# Reading a nanobody's interface with a HEAT repeat protein

The target is a HEAT repeat protein from Eubacteriales, or possibly one domain of it: MSKIVSKEVQEFVDNRLDKGFFESNPLKQMSAYRIMDITFSVDAMDEQIYKELPEDKKKQIKEENKIAENEEDIDKLYNMLRKELNPSTIEIIANKLMKHKEMIVPRMLESLKRSGNDCFVESSARILIKAEDNYSKAIAAILSEIKYPYTKAVMCYVLGKIGNEEYIQTLYNQFISFKKNYKDDEYSEGPLLGLYELKRKYEF

The starting binder is a nanobody of 116 residues: QVQLVESGGGLVQPGGRLRLSCAASGFIFGRYFMQWYRQSPGTERELVAAISRSGDGTDYGDSVKGRFTISRDNAKTTVYLEMNSLKPEDTATYYCSASNRFGTYWGRGTQVTVSS

The two are predicted to dock like this:
Amino acid sequence: MSKIVSKEVQEFVDNRLDKGFFESNPLKQMSAYRIMDITFSVDAMDEQIYKELPEDKKKQIKEENKIAENEEDIDKLYNMLRKELNPSTIEIIANKLMKHKEMIVPRMLESLKRSGNDCFVESSARILIKAEDNYSKAIAAILSEIKYPYTKAVMCYVLGKIGNEEYIQTLYNQFISFKKNYKDDEYSEGPLLGLYELKRKYEF
Amino acid sequence: QVQLVESGGGLVQPGGRLRLSCAASGFIFGRYFMQWYRQSPGTERELVAAISRSGDGTDYGDSVKGRFTISRDNAKTTVYLEMNSLKPEDTATYYCSASNRFGTYWGRGTQVTVSS
Repeated sequence: MSKIVSKEVQEFVDNRLDKGFFESNPLKQMSAYRIMDITFSVDAMDEQIYKELPEDKKKQIKEENKIAENEEDIDKLYNMLRKELNPSTIEIIANKLMKHKEMIVPRMLESLKRSGNDCFVESSARILIKAEDNYSKAIAAILSEIKYPYTKAVMCYVLGKIGNEEYIQTLYNQFISFKKNYKDDEYSEGPLLGLYELKRKYEF
Repeated sequence: QVQLVESGGGLVQPGGRLRLSCAASGFIFGRYFMQWYRQSPGTERELVAAISRSGDGTDYGDSVKGRFTISRDNAKTTVYLEMNSLKPEDTATYYCSASNRFGTYWGRGTQVTVSS
């Protein structure tokens, strides 16, 4: 039961995600991991980064947060995810939206099937990763229905980040599919980083 | 130094067409989502169009969907907004933006006025 991958998948993992991959610091290769900018998975309120921002940018962030804090209309809050937002603003919106998770999460998953808006996709990914409930099964269920390759790549990363061993084959299959269908390595980086996250968490 | 310079605005009659350009410099263009926003006096900036880093995915504000087209040319480090079937309510200052994990950079804007 603990070994649920084919020999082909195990060989890929052993060769591609070997000791050398783990010994290299992915943060030092940020350009190679564009689709999942390493700081996207870091808390938005990193004090050192915030302190180094220009004062007009700090003021912009505070004003954006205030708008989100004062907005009570759930549809308006949801639609704000389509705009460029600072990570602290996304967190405020997420806290409000997820009080209605039984309505919001199904809506978000449907939106992710069709969305080509990187801001929405990345904000949704952040929300799903940080959620109290685990949505890996629901994400896996929609993966084949996602229209845009970037959205699918991001959801593969989320699946690796919050999922378990049962998704190893799914991520491998998606990696192969991206490598076959696109010359741009950025899409295949999604499932690759997803596999990396699973390998960090599980023995395989 | 990040710089975003919009151009192509102007006065146009209802039903007319404009093409806005946003020339970008001072950053690795392919790493950035690019967006167009617009703002009329007394209103908040509203999202007009967005384009993914690779150009594969797009999104549009409800009021412009079907009439406007965003595109990017990574070789020229430029984002475009093709505006068709323009209406008086499209009158606004149009802003280009580029964003990453540290925040959003804004252009100075270009005025679009739709009037007979």

The nanobody uses all three binding loops, CDR1 to CDR3, and part of its framework. In CDR1, Phe33 rests on the target's Asp118 and Cys119. In CDR2, Arg53 pairs with target Glu122, Ser54 and Asp56 hydrogen-bond to target Tyr187, and Asp59 holds target Arg82 and Asn117. CDR3 reaches the target's Asp37 and Glu84, while the framework lies along its Arg82 to Glu84 stretch.

Residues are numbered sequentially along each chain, not by an antibody scheme. All structures and outcomes here are computed, not measured. Each trial mutates the parent, meaning the best design so far, and is compared with it.

## The CDR3 edge and the CDR2 loop

Is G57A+R101L+F102H tolerated without loss of affinity?

No, predicted affinity falls, and the variant has no reliable docked position. The binder's Arg101 loses the charge behind its salt bridge to target Asp37, while Gly57 and Phe102 had only grazed the target. Any of the mutations could be responsible, and the parent stays.

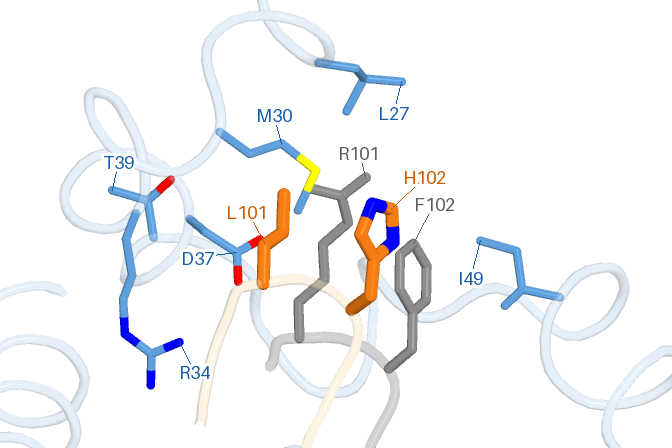
R101L and F102H near target Arg34, Asp37 and Ile49, with old side chains in gray, new ones in orange and target residues in blue. The close-ups each come from a single predicted structure, whose polar contacts are dashed; the text counts only contacts that most of the models share.

Is it true that S54A+D56T+D59G would leave binding unaffected?

No, modelled binding drops sharply, with no dependable pose. The binder's Ser54 and Asp56 both hydrogen-bonded to target Tyr187, and its Asp59 made a salt bridge to target Arg82 and a hydrogen bond to Asn117. Altering these polar anchors together probably costs too much, though their shares cannot be separated.

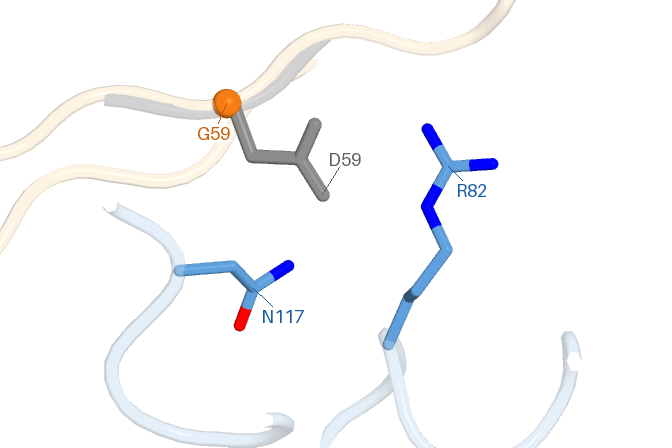
D59G, laid onto the parent's pose, beside target Arg82 and Asn117.

Does G30P+R53L bind better or worse than the parent?

Neither: predicted binding is about the same, so the parent is kept. Binder position 30 makes no lasting contact either way. The binder's Arg53 paired with target Glu122 but sat close to the like-charged Arg34. Leucine packs against target Arg34 and Tyr150, and its backbone hydrogen-bonds to Asp118. Packing and relief from repulsion may offset the lost salt bridge.

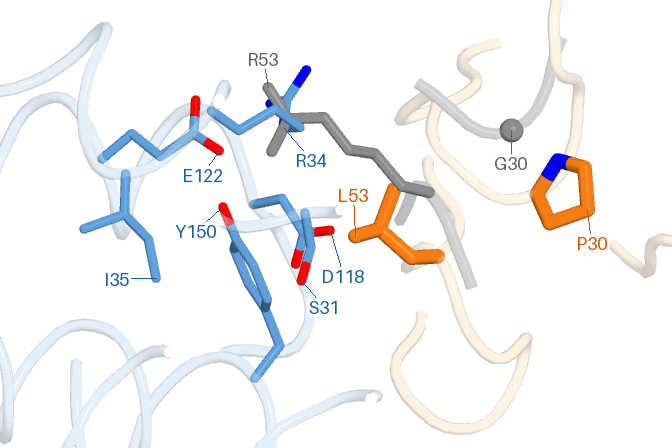
G30P and R53L, with target Arg34, Asp118, Glu122 and Tyr150.

Is the S52I variant a stronger binder?

No, it is predicted to be far weaker and finds no convincing pose. The binder's Ser52 lies just against target Gly116 and Asp118. A bulky, branched hydrocarbon probably fits poorly so near that polar turn.

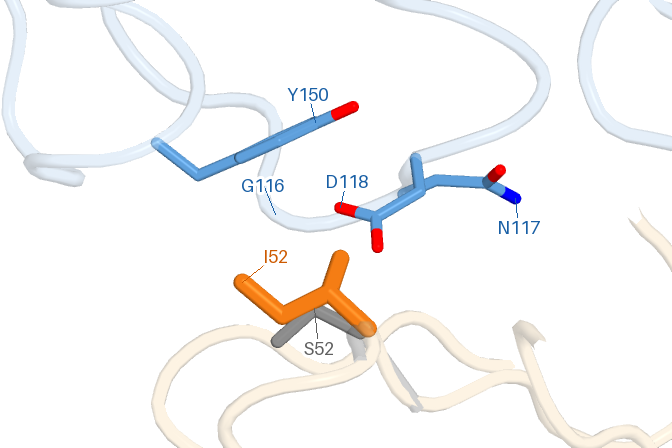
S52I, overlaid on the parent's pose, near target Gly116, Asn117 and Asp118.

Is G57L harmful or helpful to the complex?

It is very harmful in the model, which cannot place the variant reliably. The binder's Gly57 only brushes target Gly116 and Tyr148, but light contact need not mean spare room. Leucine may crowd those residues, or the loop may need a backbone shape that glycine adopts most easily.

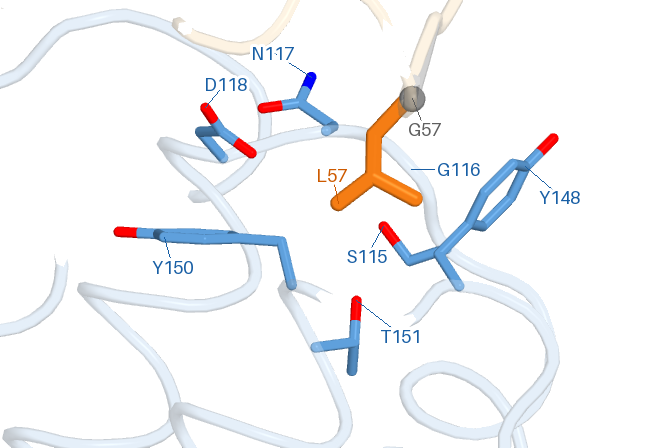
G57L, laid onto the parent's pose, near target Gly116 and Tyr148.

Can R53D+G57R be made without losing affinity?

No, computed affinity falls steeply and no firm pose remains. Aspartate at binder position 53 would put a negative charge where arginine paired with target Glu122. However, the variant also replaces Gly57, which was enough to unsettle the complex in the previous trial, so the aspartate's effect is unknown.

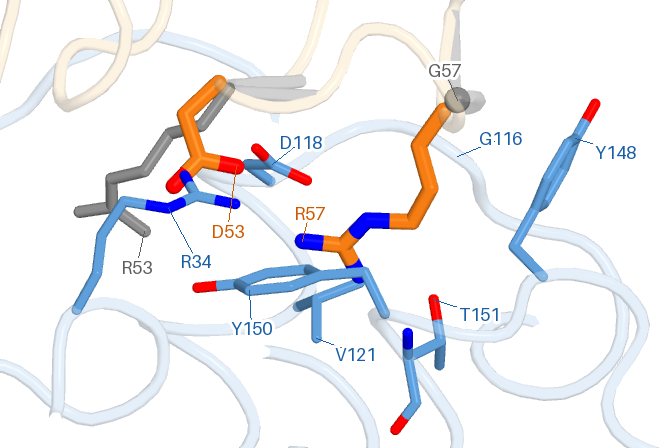
R53D and G57R, overlaid on the parent's pose, with target Arg34, Gly116, Asp118 and Tyr148.

Would S54T leave binding unaffected?

No, predicted binding rises, and this variant becomes the parent. Threonine keeps the hydroxyl group, and binder position 54 still hydrogen-bonds to target Tyr187. The added methyl might steady the loop, but the contacts do not explain the gain.

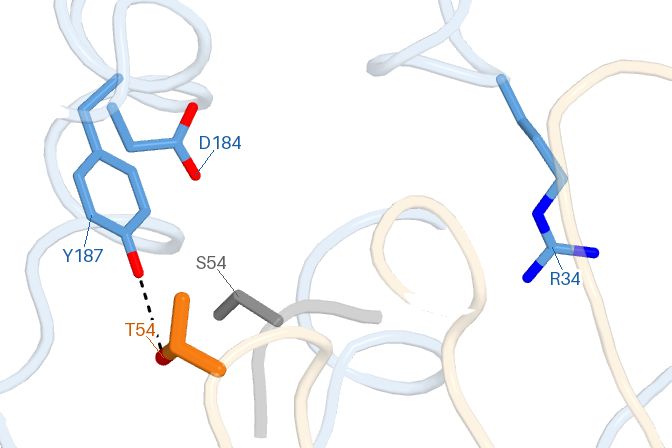
S54T beside target Asp184 and Tyr187.

## CDR1 and CDR3 against the helices

Does R31Y+F33P+G103L bind better or worse than the parent?

It is predicted to bind far better, and all three mutations are carried forward. The binder's Arg31 and Gly103 had no stable contacts, whereas Tyr31 packs on target Met30 and Leu103 on target Lys57. The binder's Phe33 covered target Asn117 to Cys119, and the smaller proline sits against Arg34 and Asp118.

The nanobody also shifts. Its Gln35 and the backbone of its Arg53 gain hydrogen bonds to the target, while its Thr104 leaves target Glu84. Fresh packing on long target side chains plausibly helps, but no single mutation can take the credit.

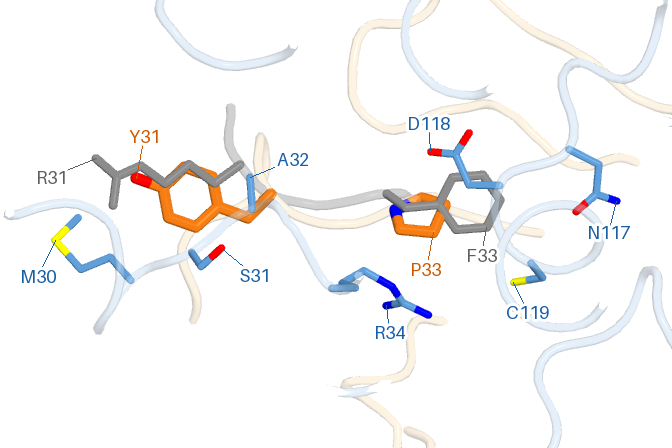
R31Y and F33P, with target Met30, Arg34, Asp118 and Cys119.

## CDR2 and its neighbours

Is D56S+T58H a stronger binder?

No, it is computed to be much weaker. In this parent, the binder's Asp56 only skims target Tyr148, Pro149 and Tyr187, and its Thr58 skims Gly116. The replacements touch just as lightly, and the binder's Thr104 even gains contacts with target Gln60 and Glu84. These changes leave the loss unexplained.

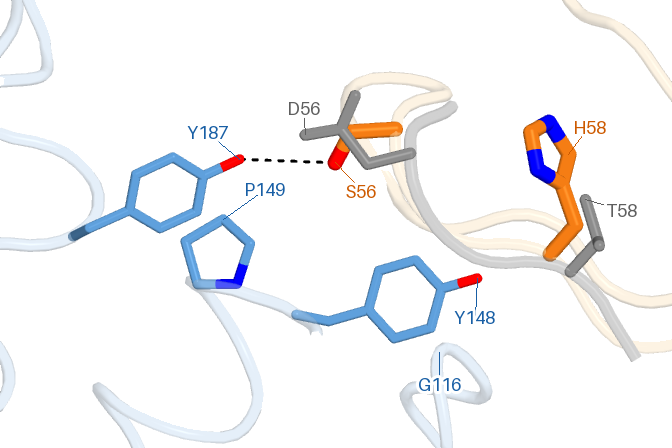
D56S and T58H near target Gly116, Tyr148, Pro149 and Tyr187.

Does D56W help or harm the complex?

It does great harm to predicted binding, leaving no trustworthy pose. The target's nearby tyrosines and Pro149 might seem inviting to an aromatic ring. Yet every variant that replaces the binder's Asp56, whether with something small or large, has fared badly. Its charge or its influence on loop shape may matter, although only this trial changes it alone.

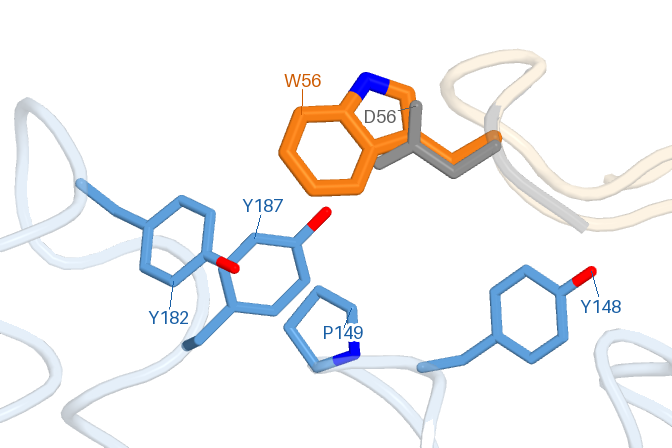
D56W among target Tyr148, Pro149, Tyr182 and Tyr187.

Is G57N tolerated without loss of affinity?

No, expected affinity drops heavily, and the variant cannot be docked with confidence. Asparagine is polar and can often stand in for glycine in turns. Since it fails as leucine did, the binder probably has little room for a side chain beside target Gly116 and Tyr148.

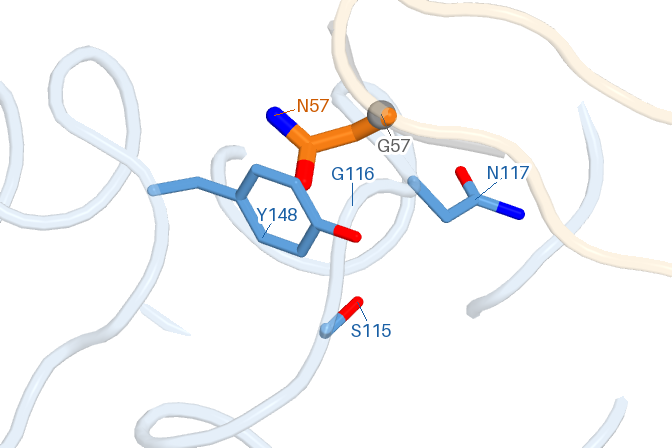
G57N, laid onto the parent's pose, near target Gly116, Asn117 and Tyr148.

Is it true that D59G+S97R+L103I would leave binding unchanged?

No, predicted binding falls a long way, with no settled pose. The binder gives up Asp59's hold on target Arg82 and Asn117, replaces the Ser97 that hydrogen-bonds to target Glu84, and reshapes the side chain resting on target Lys57. Both variants containing D59G have lost their pose, which suggests the aspartate matters without proving it.

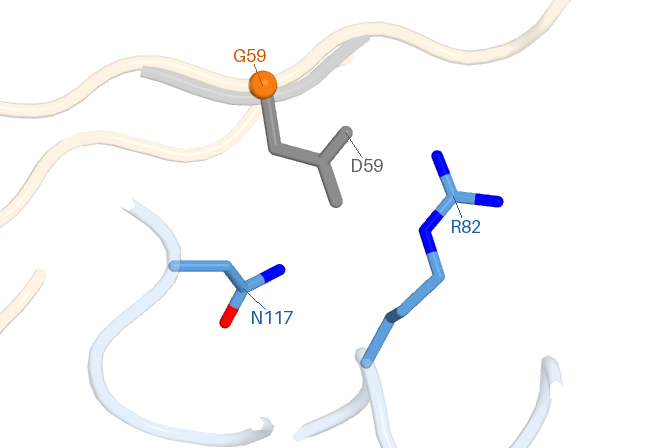
D59G, overlaid on the parent's pose, facing target Arg82 and Asn117.

Does R53Q bind better or worse than the parent?

It binds far worse in the model. In this parent, the binder's Arg53 forms a salt bridge with target Glu186 and hydrogen-bonds to that residue's backbone. Glutamine loses both, keeping only the main-chain bond to target Asp118. Unlike leucine earlier, it seems to offer no packing in exchange for the charge.

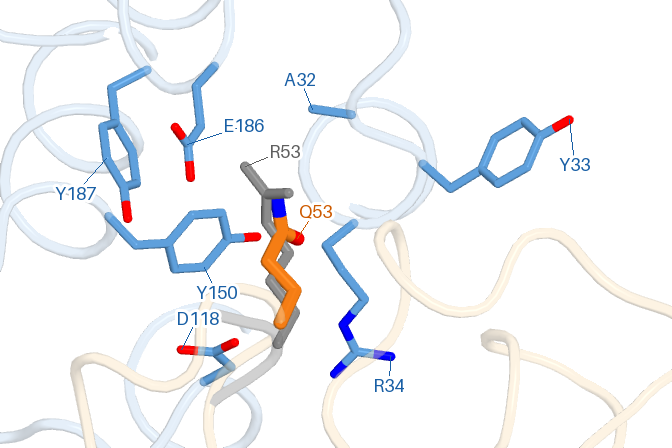
R53Q, with target Arg34, Asp118, Tyr150 and Glu186.

Is R53Y+R101G a stronger binder?

Yes, it is predicted to be stronger, and it becomes the parent. The binder's Tyr53 packs against target Met30, Ser31, Arg34 and Tyr150. It hydrogen-bonds to target Glu186 and the Ser31 backbone, and retains the main-chain bond to Asp118. Nearby, the binder's Ser52 gains a hydrogen bond to Asp118, and its Thr54 packs on Tyr187.

The binder's Arg101, by now only resting on target Asp37, gives way to a glycine that hardly meets the target. Tyrosine's mix of ring and hydroxyl is the likelier source of the gain, but neither mutation is tested alone.

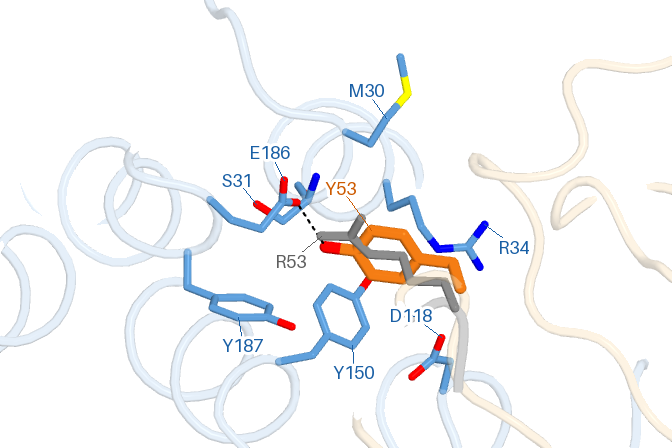
R53Y among target Met30, Ser31, Arg34, Tyr150 and Glu186.

Is A50H harmful or helpful?

It is harmful to modelled binding, so the parent stays. The binder's Ala50 just reaches target Asn117, whereas histidine packs on Asn117 and Asp118 and hydrogen-bonds to the Asp118 backbone. However, the binder loses Ser52's bond to Asp118 and Thr54's packing on Tyr187. The larger ring may gain its contacts by displacing the rest of CDR2.

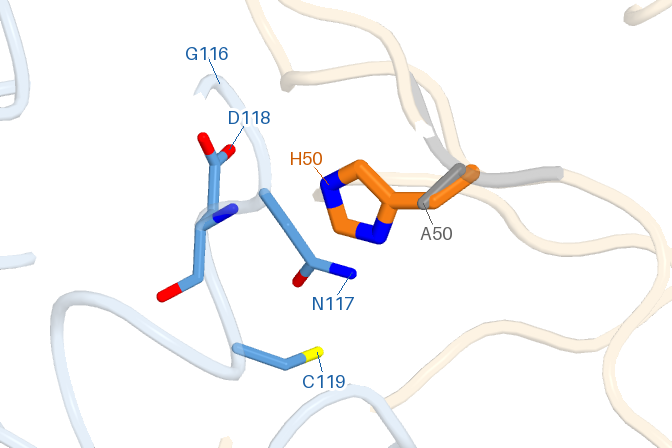
A50H against target Asn117 and Asp118.

## The whole interface

The best design carries R31Y+F33P+R53Y+S54T+R101G+G103L: QVQLVESGGGLVQPGGRLRLSCAASGFIFGYYPMQWYRQSPGTERELVAAISYTGDGTDYGDSVKGRFTISRDNAKTTVYLEMNSLKPEDTATYYCSASNGFLTYWGRGTQVTVSS

It is predicted to bind far better than the starting nanobody, and its interface is modelled with confidence.

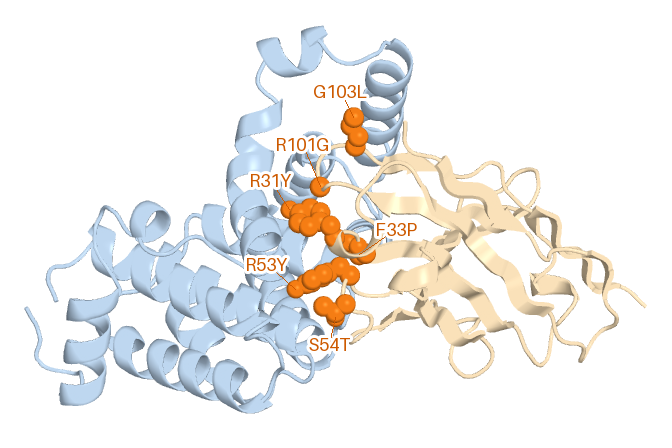
The final complex, with the target in pale blue, the binder in pale orange and the side chains that differ from the start as orange spheres.

The predictions favor packing against the target's helices. Binder Tyr31 and Tyr53 cover the patch around target Met30 and Arg34, with compact Pro33 alongside. The binder's Phe102 meets target Ala44 and Ile49, and its Leu103 meets target Leu53 and Lys57. Several of these binder residues arrived in groups, so their individual worth is uncertain.

Elsewhere, the predictions favor short polar side chains: binder Ser52 for target Asp118, Thr54 and Asp56 for target Tyr187, and Asp59 for target Arg82 and Asn117. The binder's Gln35, Tyr37, Leu47, Tyr60 and Ser97 hold the target's Arg82 to Glu84 stretch.

They weigh against adding bulk at binder positions 50 and 52, replacing Gly57 or Asp56, and removing the charge at position 53 without supplying packing in its place. Near the target's Gly116 to Asp118 turn, they favor keeping the binder's side chains small.